The binder, a nanobody, covers a surface of a flavodoxin domain-containing protein from Eubacteriales where hydrophobic strand and loop residues lie among helices rich in charged and polar side chains.

Target: MNKIVVIYRSVYGYTKTYAEMIAEELSCDLREYSEISPDDLLLYDTIIYGGGLYAIGINGINLIKKNYDKLKDKHLFVWATGSNPGDPEDLEAVWSHNFTDEMRKNIPMFYLRGGFDYNKLNGKHKIMMSLLKMKLKSMKNRTKNEDDLLKAYDAAEYHCNKDNIRQLTDAVMGL

Starting nanobody: QVQLVESGGGLVQPGRSLRLSCAASGYDSSFDYMAWYRQAPGKQRELVASITGSGRAFYADSVKGRFTISRDNGKNTVYLQMNSLKPEDTAVYYCNVLAGQYWGQGTQVTVSS

Backbone model:
């Protein structure tokens, strides 16, 4: 018997969307980060954790990191949700920041591209991006990159796609 | 620039062996979860075998006991030893790294008498 849980921490919904897709595909338990304790993790044979990227930090990853000694004989899988294409150098910075070498070697790690939607930003992140928008609009001359950025305020980027979870769900099912 | 190059495919008779290689360049793959997939004509691509950075391997039921995945981190290379090949193993075999972000171009394996 392989008892599986998907656990997520999501601020803008992209990580939650992926968590729901993964849990549906695997027909398994789905828990938001605040709904599960470290002791609850011990009830599962397979633990799949996903967090949104903020800078290079995976939101909520300490649930896994701080309990790794108790969890390392289980089947652990991690994903990070970010807006960038996921170039190898960027992902290396993420993995080396969040995990020890032992964890990196033993935990399959996946990057799932989520999205960017200016209208859904909150708090000071929205304020900062709004100030940048105003600056861009006031410029006499903009580069092509600056014009493209200004256009992104009106055109949400959404990359969540069920095909993106395939390698993760394949790995879990191959246990 | 990241590149994955598969090699070792070919035409063989049933019961024979082949060894596939996937050489990665453009980054250090030694920590990465790496996988072999295959796709037969008219079928969906399927996972064959995968391996963690520490060498922990996983296999599809259809190949357990016949295929062995291994890695040489010094050469940035992953291998698939395919023994006791069957006609149903006929497919293009693809190397996958960074959990689906990069794929090789594939190498053809044909098992036919």
């Amino acid at each position: 018997m392989n008892k599986i849980v998907v656990i997520y921490r999501s601020v803008y919904g992209y990580t939650k969307t992926y968590a729901e897709m993964i849990a549906e595909e695997l027909s398994c338990d789905l828990r938001e980060y605040s709904e599960i304790s470290p002791d609850d993790l011990l009830l599962y044979d397979t633990i799949i954790y996903g967090g949104g990227l903020y800078a290079i930090g995976i939101n909520g990853i300490n649930l896994i990191k701080k309990n790794y000694d108790k969890l390392k004989d289980k089947h652990l899988f991690v994903w990070a949700t970010g807006s960038n294409p996921g170039d190898p150098e960027d992902l290396e910075a993420v993995w080396s920041h969040n995990f020890t070498d032992e964890m990196r070697k033993n935990i399959p790690m996946f990057y799932l591209r989520g999205g960017f939607d200016y209208n859904k930003l909150n708090g000071k992140h929205k304020i900062m991006m709004s100030l940048l928008k105003m600056k861009l609009k006031s410029m006499k001359n903009r580069t092509k990159n600056e014009d493209d950025l200004l256009k992104a305020y009106d055109a949400a980027e959404y990359h969540c796609n069920k095909d993106n979870i395939r390698q993760l769900t394949d790995a879990v099912m191959g246990l | 620039q990241v590149q994955l190059v598969e090699s070792g495919g070919g035409l063989v008779q049933p019961g024979r062996s082949l060894r596939l290689s996937c050489a990665a360049s453009g980054y250090d793959s030694s920590f990465d979860y790496m996988a072999w997939y295959r796709q037969a004509p008219g079928k969906q691509r399927e996972l064959v075998a995968s391996i963690t950075g520490s060498g922990r391997a996983f296999y599809a039921d259809s190949v357990k006991g016949r295929f062995t995945i291994s890695r040489d981190n010094g050469k940035n290379t992953v291998y698939l030893q395919m023994n006791s090949l069957k006609p149903e193993d006929t497919a293009v075999y693809y190397c996958n790294v960074l959990a689906g972000q990069y794929w090789g171009q594939g190498t053809q394996v044909t098992v036919s008498s």

All structures and effects on binding are computed from models of the complex, not measured. Numbering is sequential along each chain, not by an antibody scheme. Each step alters the template, meaning the best design so far.

## Step 1: Y102G

Binder Tyr102, in CDR3, rests against target Pro88. What follows from the replacement Y102G?

Result: The design is predicted to bind far worse, and no reliable pose emerges. Glycine removes the ring, which probably provides a useful surface for the proline.

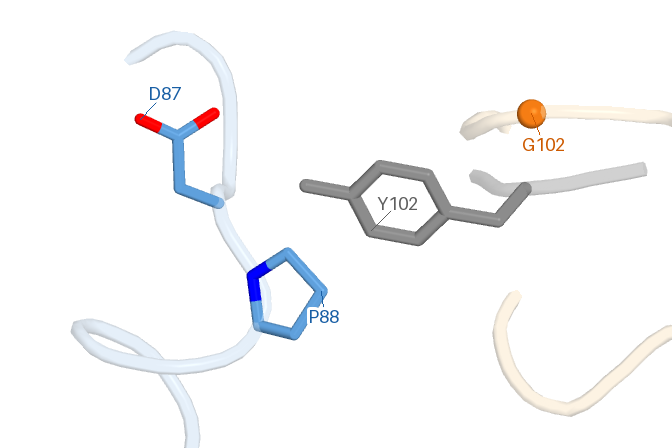
Y102G near target Asp87 and Pro88, with the old side chain gray, the new one orange and target residues blue. The close-ups each come from a single predicted structure, whose polar contacts are dashed; some don't hold up in repeat predictions, and the text doesn't count them.

## Step 2: Y33H

In CDR1, binder Tyr33 touches target Pro108 and Ala171. How does Y33H fare?

Result: It is predicted to weaken binding. Histidine keeps the Pro108 contact but loses Ala171, perhaps because the smaller ring cannot span both.

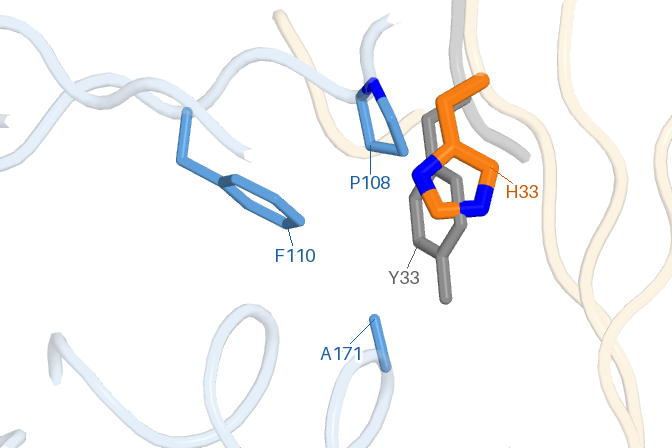
Y33H with target Pro108, Phe110 and Ala171.

## Step 3: T52L and F58N

In CDR2, binder Thr52 grazes target Lys105 and Asn106, while binder Phe58 lies against target Leu175. What do T52L and F58N do together?

Result: The pair is predicted to be beneficial, and both enter the template. Leu52 packs against target Asn106 and Pro108, while Asn58 only brushes Gly174 and Leu175. Leucine's added packing plausibly outweighs the lost aromatic contact, although neither replacement is tested alone.

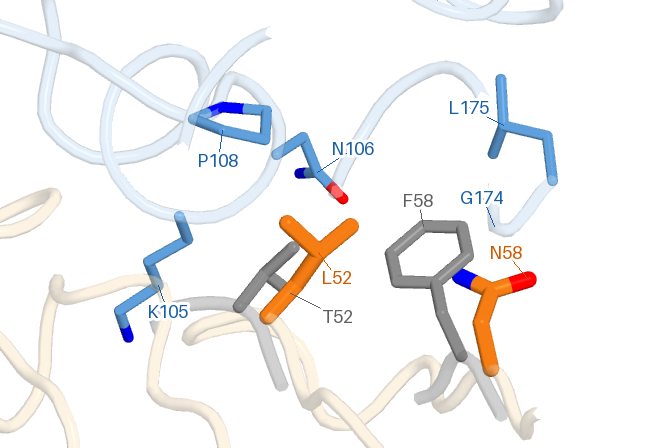
T52L and F58N with target Lys105, Asn106, Pro108, Gly174 and Leu175.

## Step 4: Y33V and G100D

Binder Tyr33 contacts target Pro108 and Ala171, and Gly100 in CDR3 just reaches target Gln167. What is the effect of Y33V with G100D?

Result: This design is much less likely to bind, by the model, which cannot place it confidently. Losing the ring, adding a charge or restricting the loop could each be responsible.

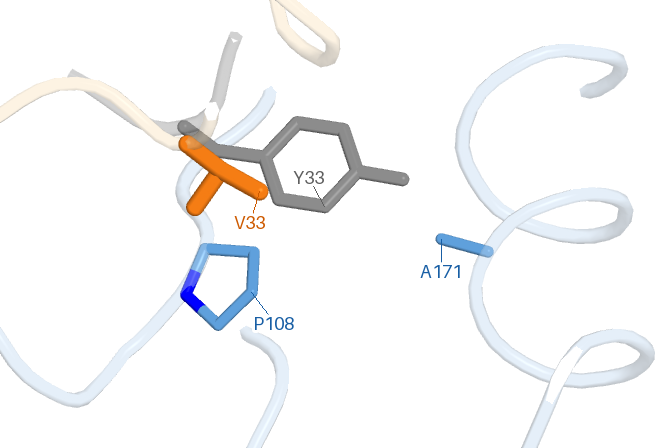
Y33V with target Pro108 and Ala171.

## Step 5: G53D

Binder Gly53, in CDR2, shares a backbone-to-backbone hydrogen bond with target Lys105. What happens with G53D?

Result: The replacement is predicted to be strongly deleterious, leaving no dependable pose. Such a close backbone approach may need glycine's small size or flexibility.

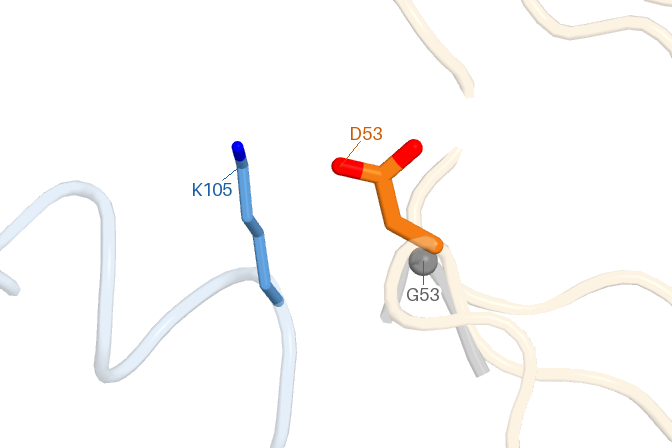
G53D beside target Lys105.

## Step 6: L52N and R56S

Binder Leu52 packs against target Asn106 and Pro108, and Arg56, also in CDR2, skims target His75. How do L52N and R56S affect binding?

Result: A far weaker binder is expected. Asn52 hardly meets the target, and Ser56 makes no lasting contact. The pose shifts: binder Asp32 gains a salt bridge to target Arg104, but binder Ser54 loses its hydrogen bond to the target's Lys105 backbone. Lost leucine packing may contribute.

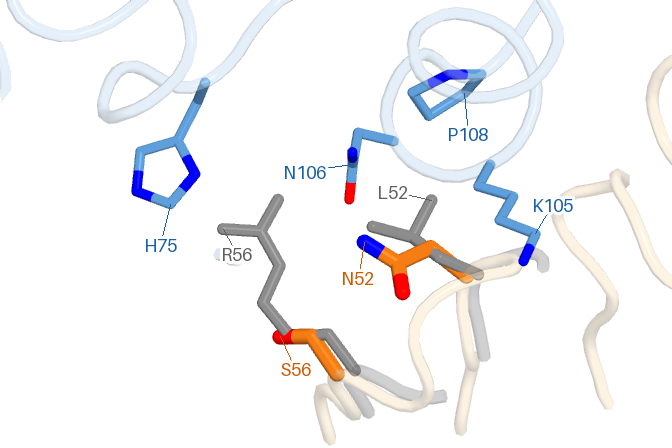
L52N and R56S with target His75, Lys105, Asn106 and Pro108.

## Step 7: A99S

Binder Ala99, in CDR3, sits against target Phe110. What does A99S do?

Result: It is predicted to be neutral, so the template keeps alanine. Serine retains the contact and hydrogen-bonds to the backbone of target Met109, which may only repay the cost of taking its hydroxyl out of water.

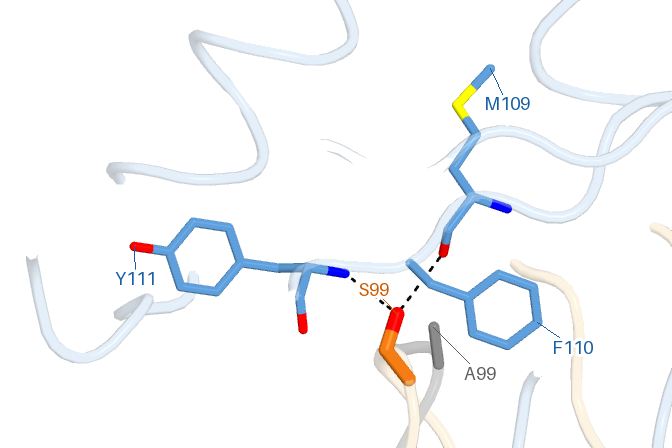
A99S with target Met109, Phe110 and Tyr111.

## Step 8: F31N and G100Y

Binder Phe31, in CDR1, lies on target Asp101, Arg104 and Lys105, while binder Gly100 grazes target Gln167. What comes of F31N with G100Y?

Result: Predicted binding is about the same, and neither is kept. In a shifted pose, Asn31 loses target Asp101 but adds a backbone hydrogen bond with Lys105. Tyr100 covers target Pro88, Leu91, Glu92 and Trp95 and hydrogen-bonds to Glu92 and Arg104. Losses elsewhere, including a hydrogen bond from binder Ser54, may offset these gains.

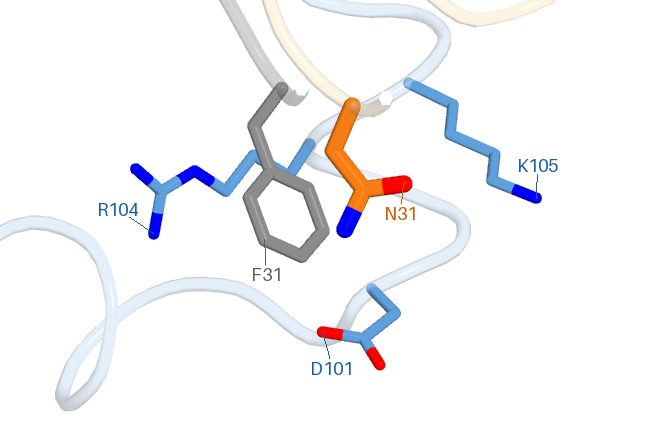
F31N with target Asp101, Arg104 and Lys105.

## Step 9: A99M

Binder Ala99 still touches target Phe110. How does A99M compare?

Result: The design is expected to bind about as well, and alanine stays. Methionine reaches target Trp95 and Met109 as well as Phe110, so the position seems to tolerate bulk without rewarding it.

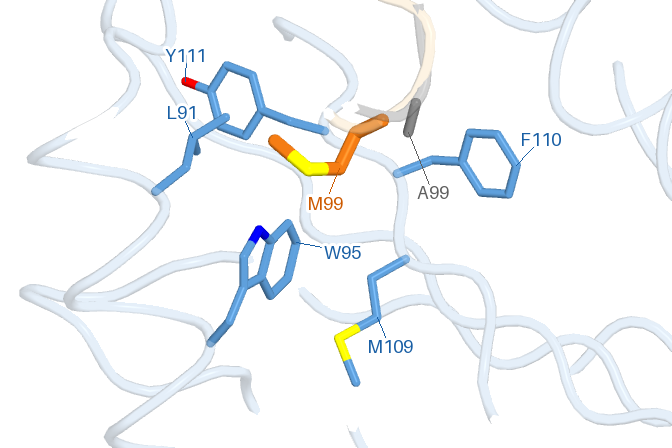
A99M with target Leu91, Trp95, Met109, Phe110 and Tyr111.

## Step 10: F31L

Binder Phe31 contacts target Asp101, Arg104 and Lys105. What is the outcome of F31L?

Result: It is predicted to strengthen binding greatly and joins the template. Leucine touches the same three residues, but contacts change elsewhere. Binder Asp32 forms a salt bridge with target Arg104, binder Asn96 hydrogen-bonds to target Gln167, and binder Leu98 meets target Pro108. Binder Tyr33 and Tyr37 let go of target Ala171 and Asp170, respectively.

A smaller hydrophobic side chain may let the loops settle better. The two new polar contacts also appear in steps 6 and 8 without a net benefit, so they are not the whole explanation.

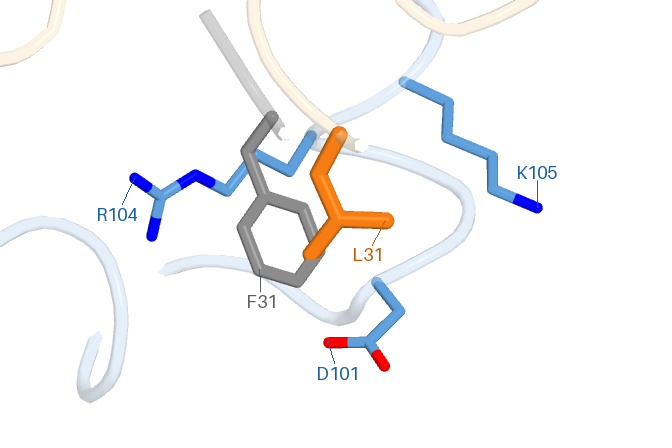
F31L with target Asp101, Arg104 and Lys105.

## Step 11: G100Y

Binder Gly100 now lightly touches target Pro88. What does G100Y do alone?

Result: The design is predicted to bind worse. Tyrosine makes the same contacts as in step 8, but binder Leu98 loses target Pro108 and Met109. The ring may gain its place at the expense of more useful CDR3 packing.

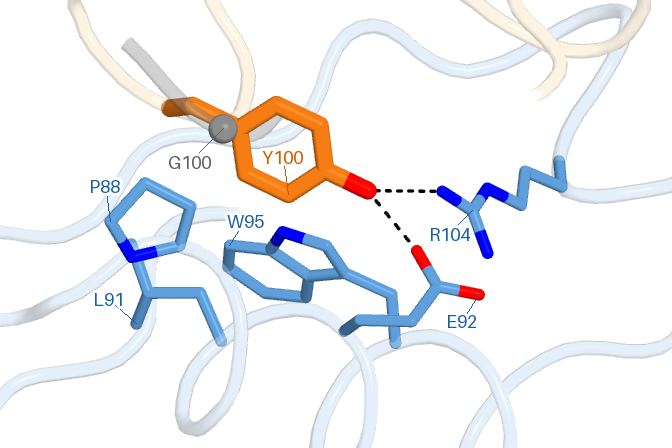
G100Y with target Pro88, Leu91, Glu92, Trp95 and Arg104.

## Step 12: Y33N and N96F

Binder Tyr33 rests on target Pro108, and Asn96 in CDR3 hydrogen-bonds to target Gln167. How do Y33N and N96F fare?

Result: Together they are predicted to be highly deleterious. Asn33 keeps target Pro108 and bonds to the Ile107 backbone, while Phe96 touches target Gln167 without a hydrogen bond. Binder Leu98 also loses target Met109. Either replacement could account for the decline.

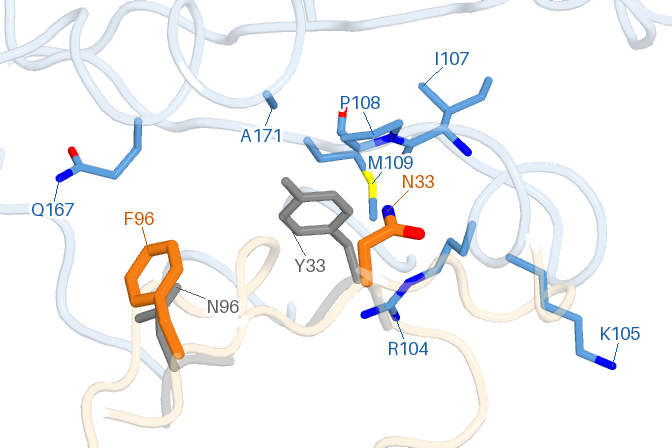
Y33N and N96F with target residues including Ile107, Pro108, Met109 and Gln167.

## Step 13: L52D and N58T

Binder Leu52 lies against target Asn106 and Pro108, while binder Asn58 brushes target Gly174 and Leu175. What follows from L52D with N58T?

Result: The model makes binding much less likely. Thr58 packs against target Gly174, but Asp52 only skims Lys105 and Asn106, and binder Leu98 leaves target Pro108 and Met109. Steps 3 and 6 likewise suggest that position 52 prefers a hydrophobic side chain, though it never changes alone.

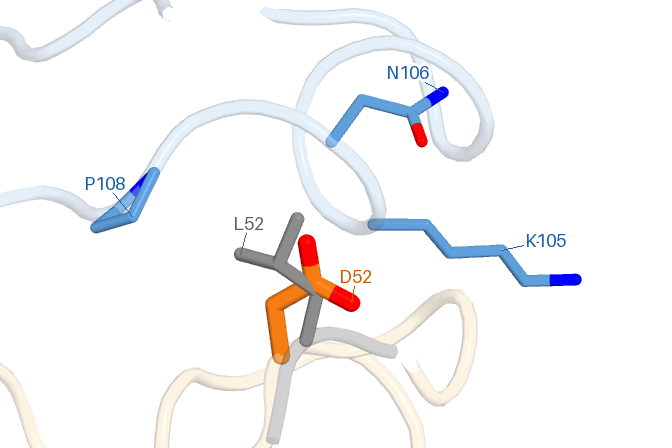
L52D with target Lys105, Asn106 and Pro108.

## Step 14: L98F

Binder Leu98, in CDR3, spans target Pro108, Met109 and Phe110. What is the effect of L98F?

Result: This is expected to be a much weaker binder. Phenylalanine lies against target Pro88 and Trp95 instead, and binder Asn96 and Ala99 lose their hydrogen bonds to the target. The rigid ring probably does not fit where leucine does.

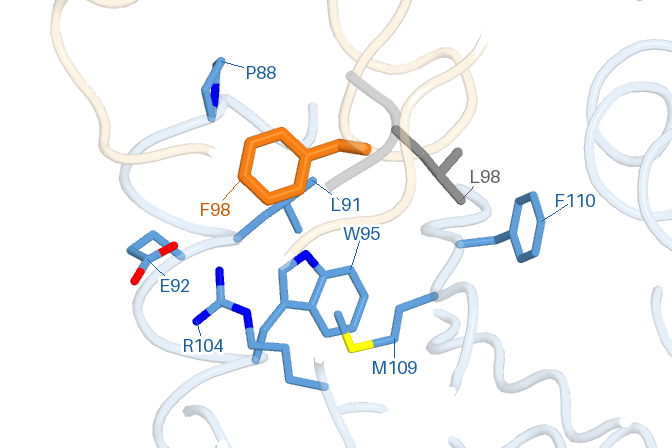
L98F with target residues including Pro88, Trp95, Met109 and Phe110.

## Step 15: Y27N and Y59R

Binder Tyr27, in CDR1, hydrogen-bonds to target Arg104, and Tyr59 in CDR2 grazes target Gly174. What do Y27N and Y59R do?

Result: The pair is predicted to weaken binding. Asn27 has no stable target contact, while Arg59 remains peripheral. The lost hydrogen bond is the likelier cause, though it is not isolated.

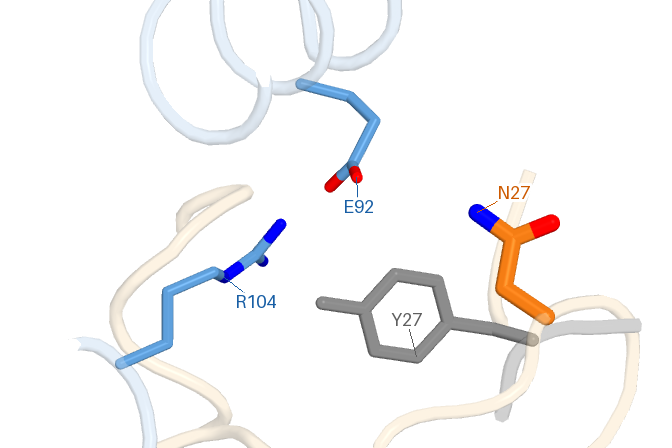
Y27N with target Glu92 and Arg104.

## Step 16: Q101T

Binder Gln101, in CDR3, makes no consistent contact with the target. What happens with Q101T?

Result: The design is predicted to bind far worse. Threonine touches target Leu91, but binder Leu98 loses target Pro108 and Met109, and binder Ala99 loses its backbone bond to target Trp95. The beta-branched side chain may reshape the loop.

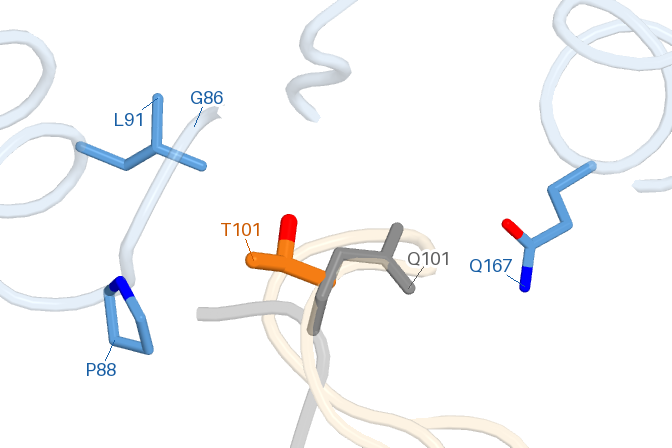
Q101T with target Gly86, Pro88, Leu91 and Gln167.

## What the target wants

The best design carries F31L, T52L and F58N, and is predicted to bind far better than the starting nanobody, with a confidently modelled interface.

Final nanobody: QVQLVESGGGLVQPGRSLRLSCAASGYDSSLDYMAWYRQAPGKQRELVASILGSGRANYADSVKGRFTISRDNGKNTVYLQMNSLKPEDTAVYYCNVLAGQYWGQGTQVTVSS

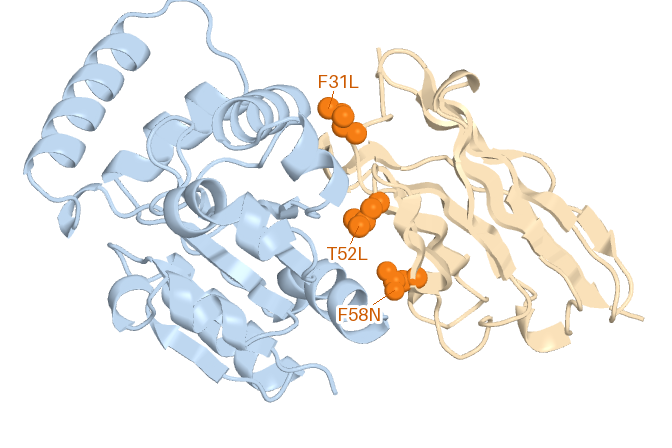
The final complex, with the target pale blue, the binder pale orange and side chains that differ from the start as orange spheres.

The predictions favor medium-sized hydrophobic side chains at three binder positions: Leu31 against the target helix bearing Arg104 and Lys105, Leu98 across target Pro108 to Phe110, and probably Leu52 beside target Asn106 and Pro108. They also favor tyrosine at binder positions 33 and 102, against target Pro108 and Pro88, and glycine at 53, where the backbones meet.

Polar contacts surround this packing. Binder Tyr27 and Asp32 engage target Arg104, binder Ser54 bonds to target Lys105 and Asn106, and binder Tyr37 and Asn96 bond to target Gln167. Binder position 99 accepts alanine, serine or methionine about equally.

In the binder, the models disfavor phenylalanine at 31 or 98, smaller residues at 33, probably polar ones at 52, tyrosine at 100 alongside Leu31, and threonine at 101. New contacts do not improve predicted binding when they come at the cost of Leu98's packing.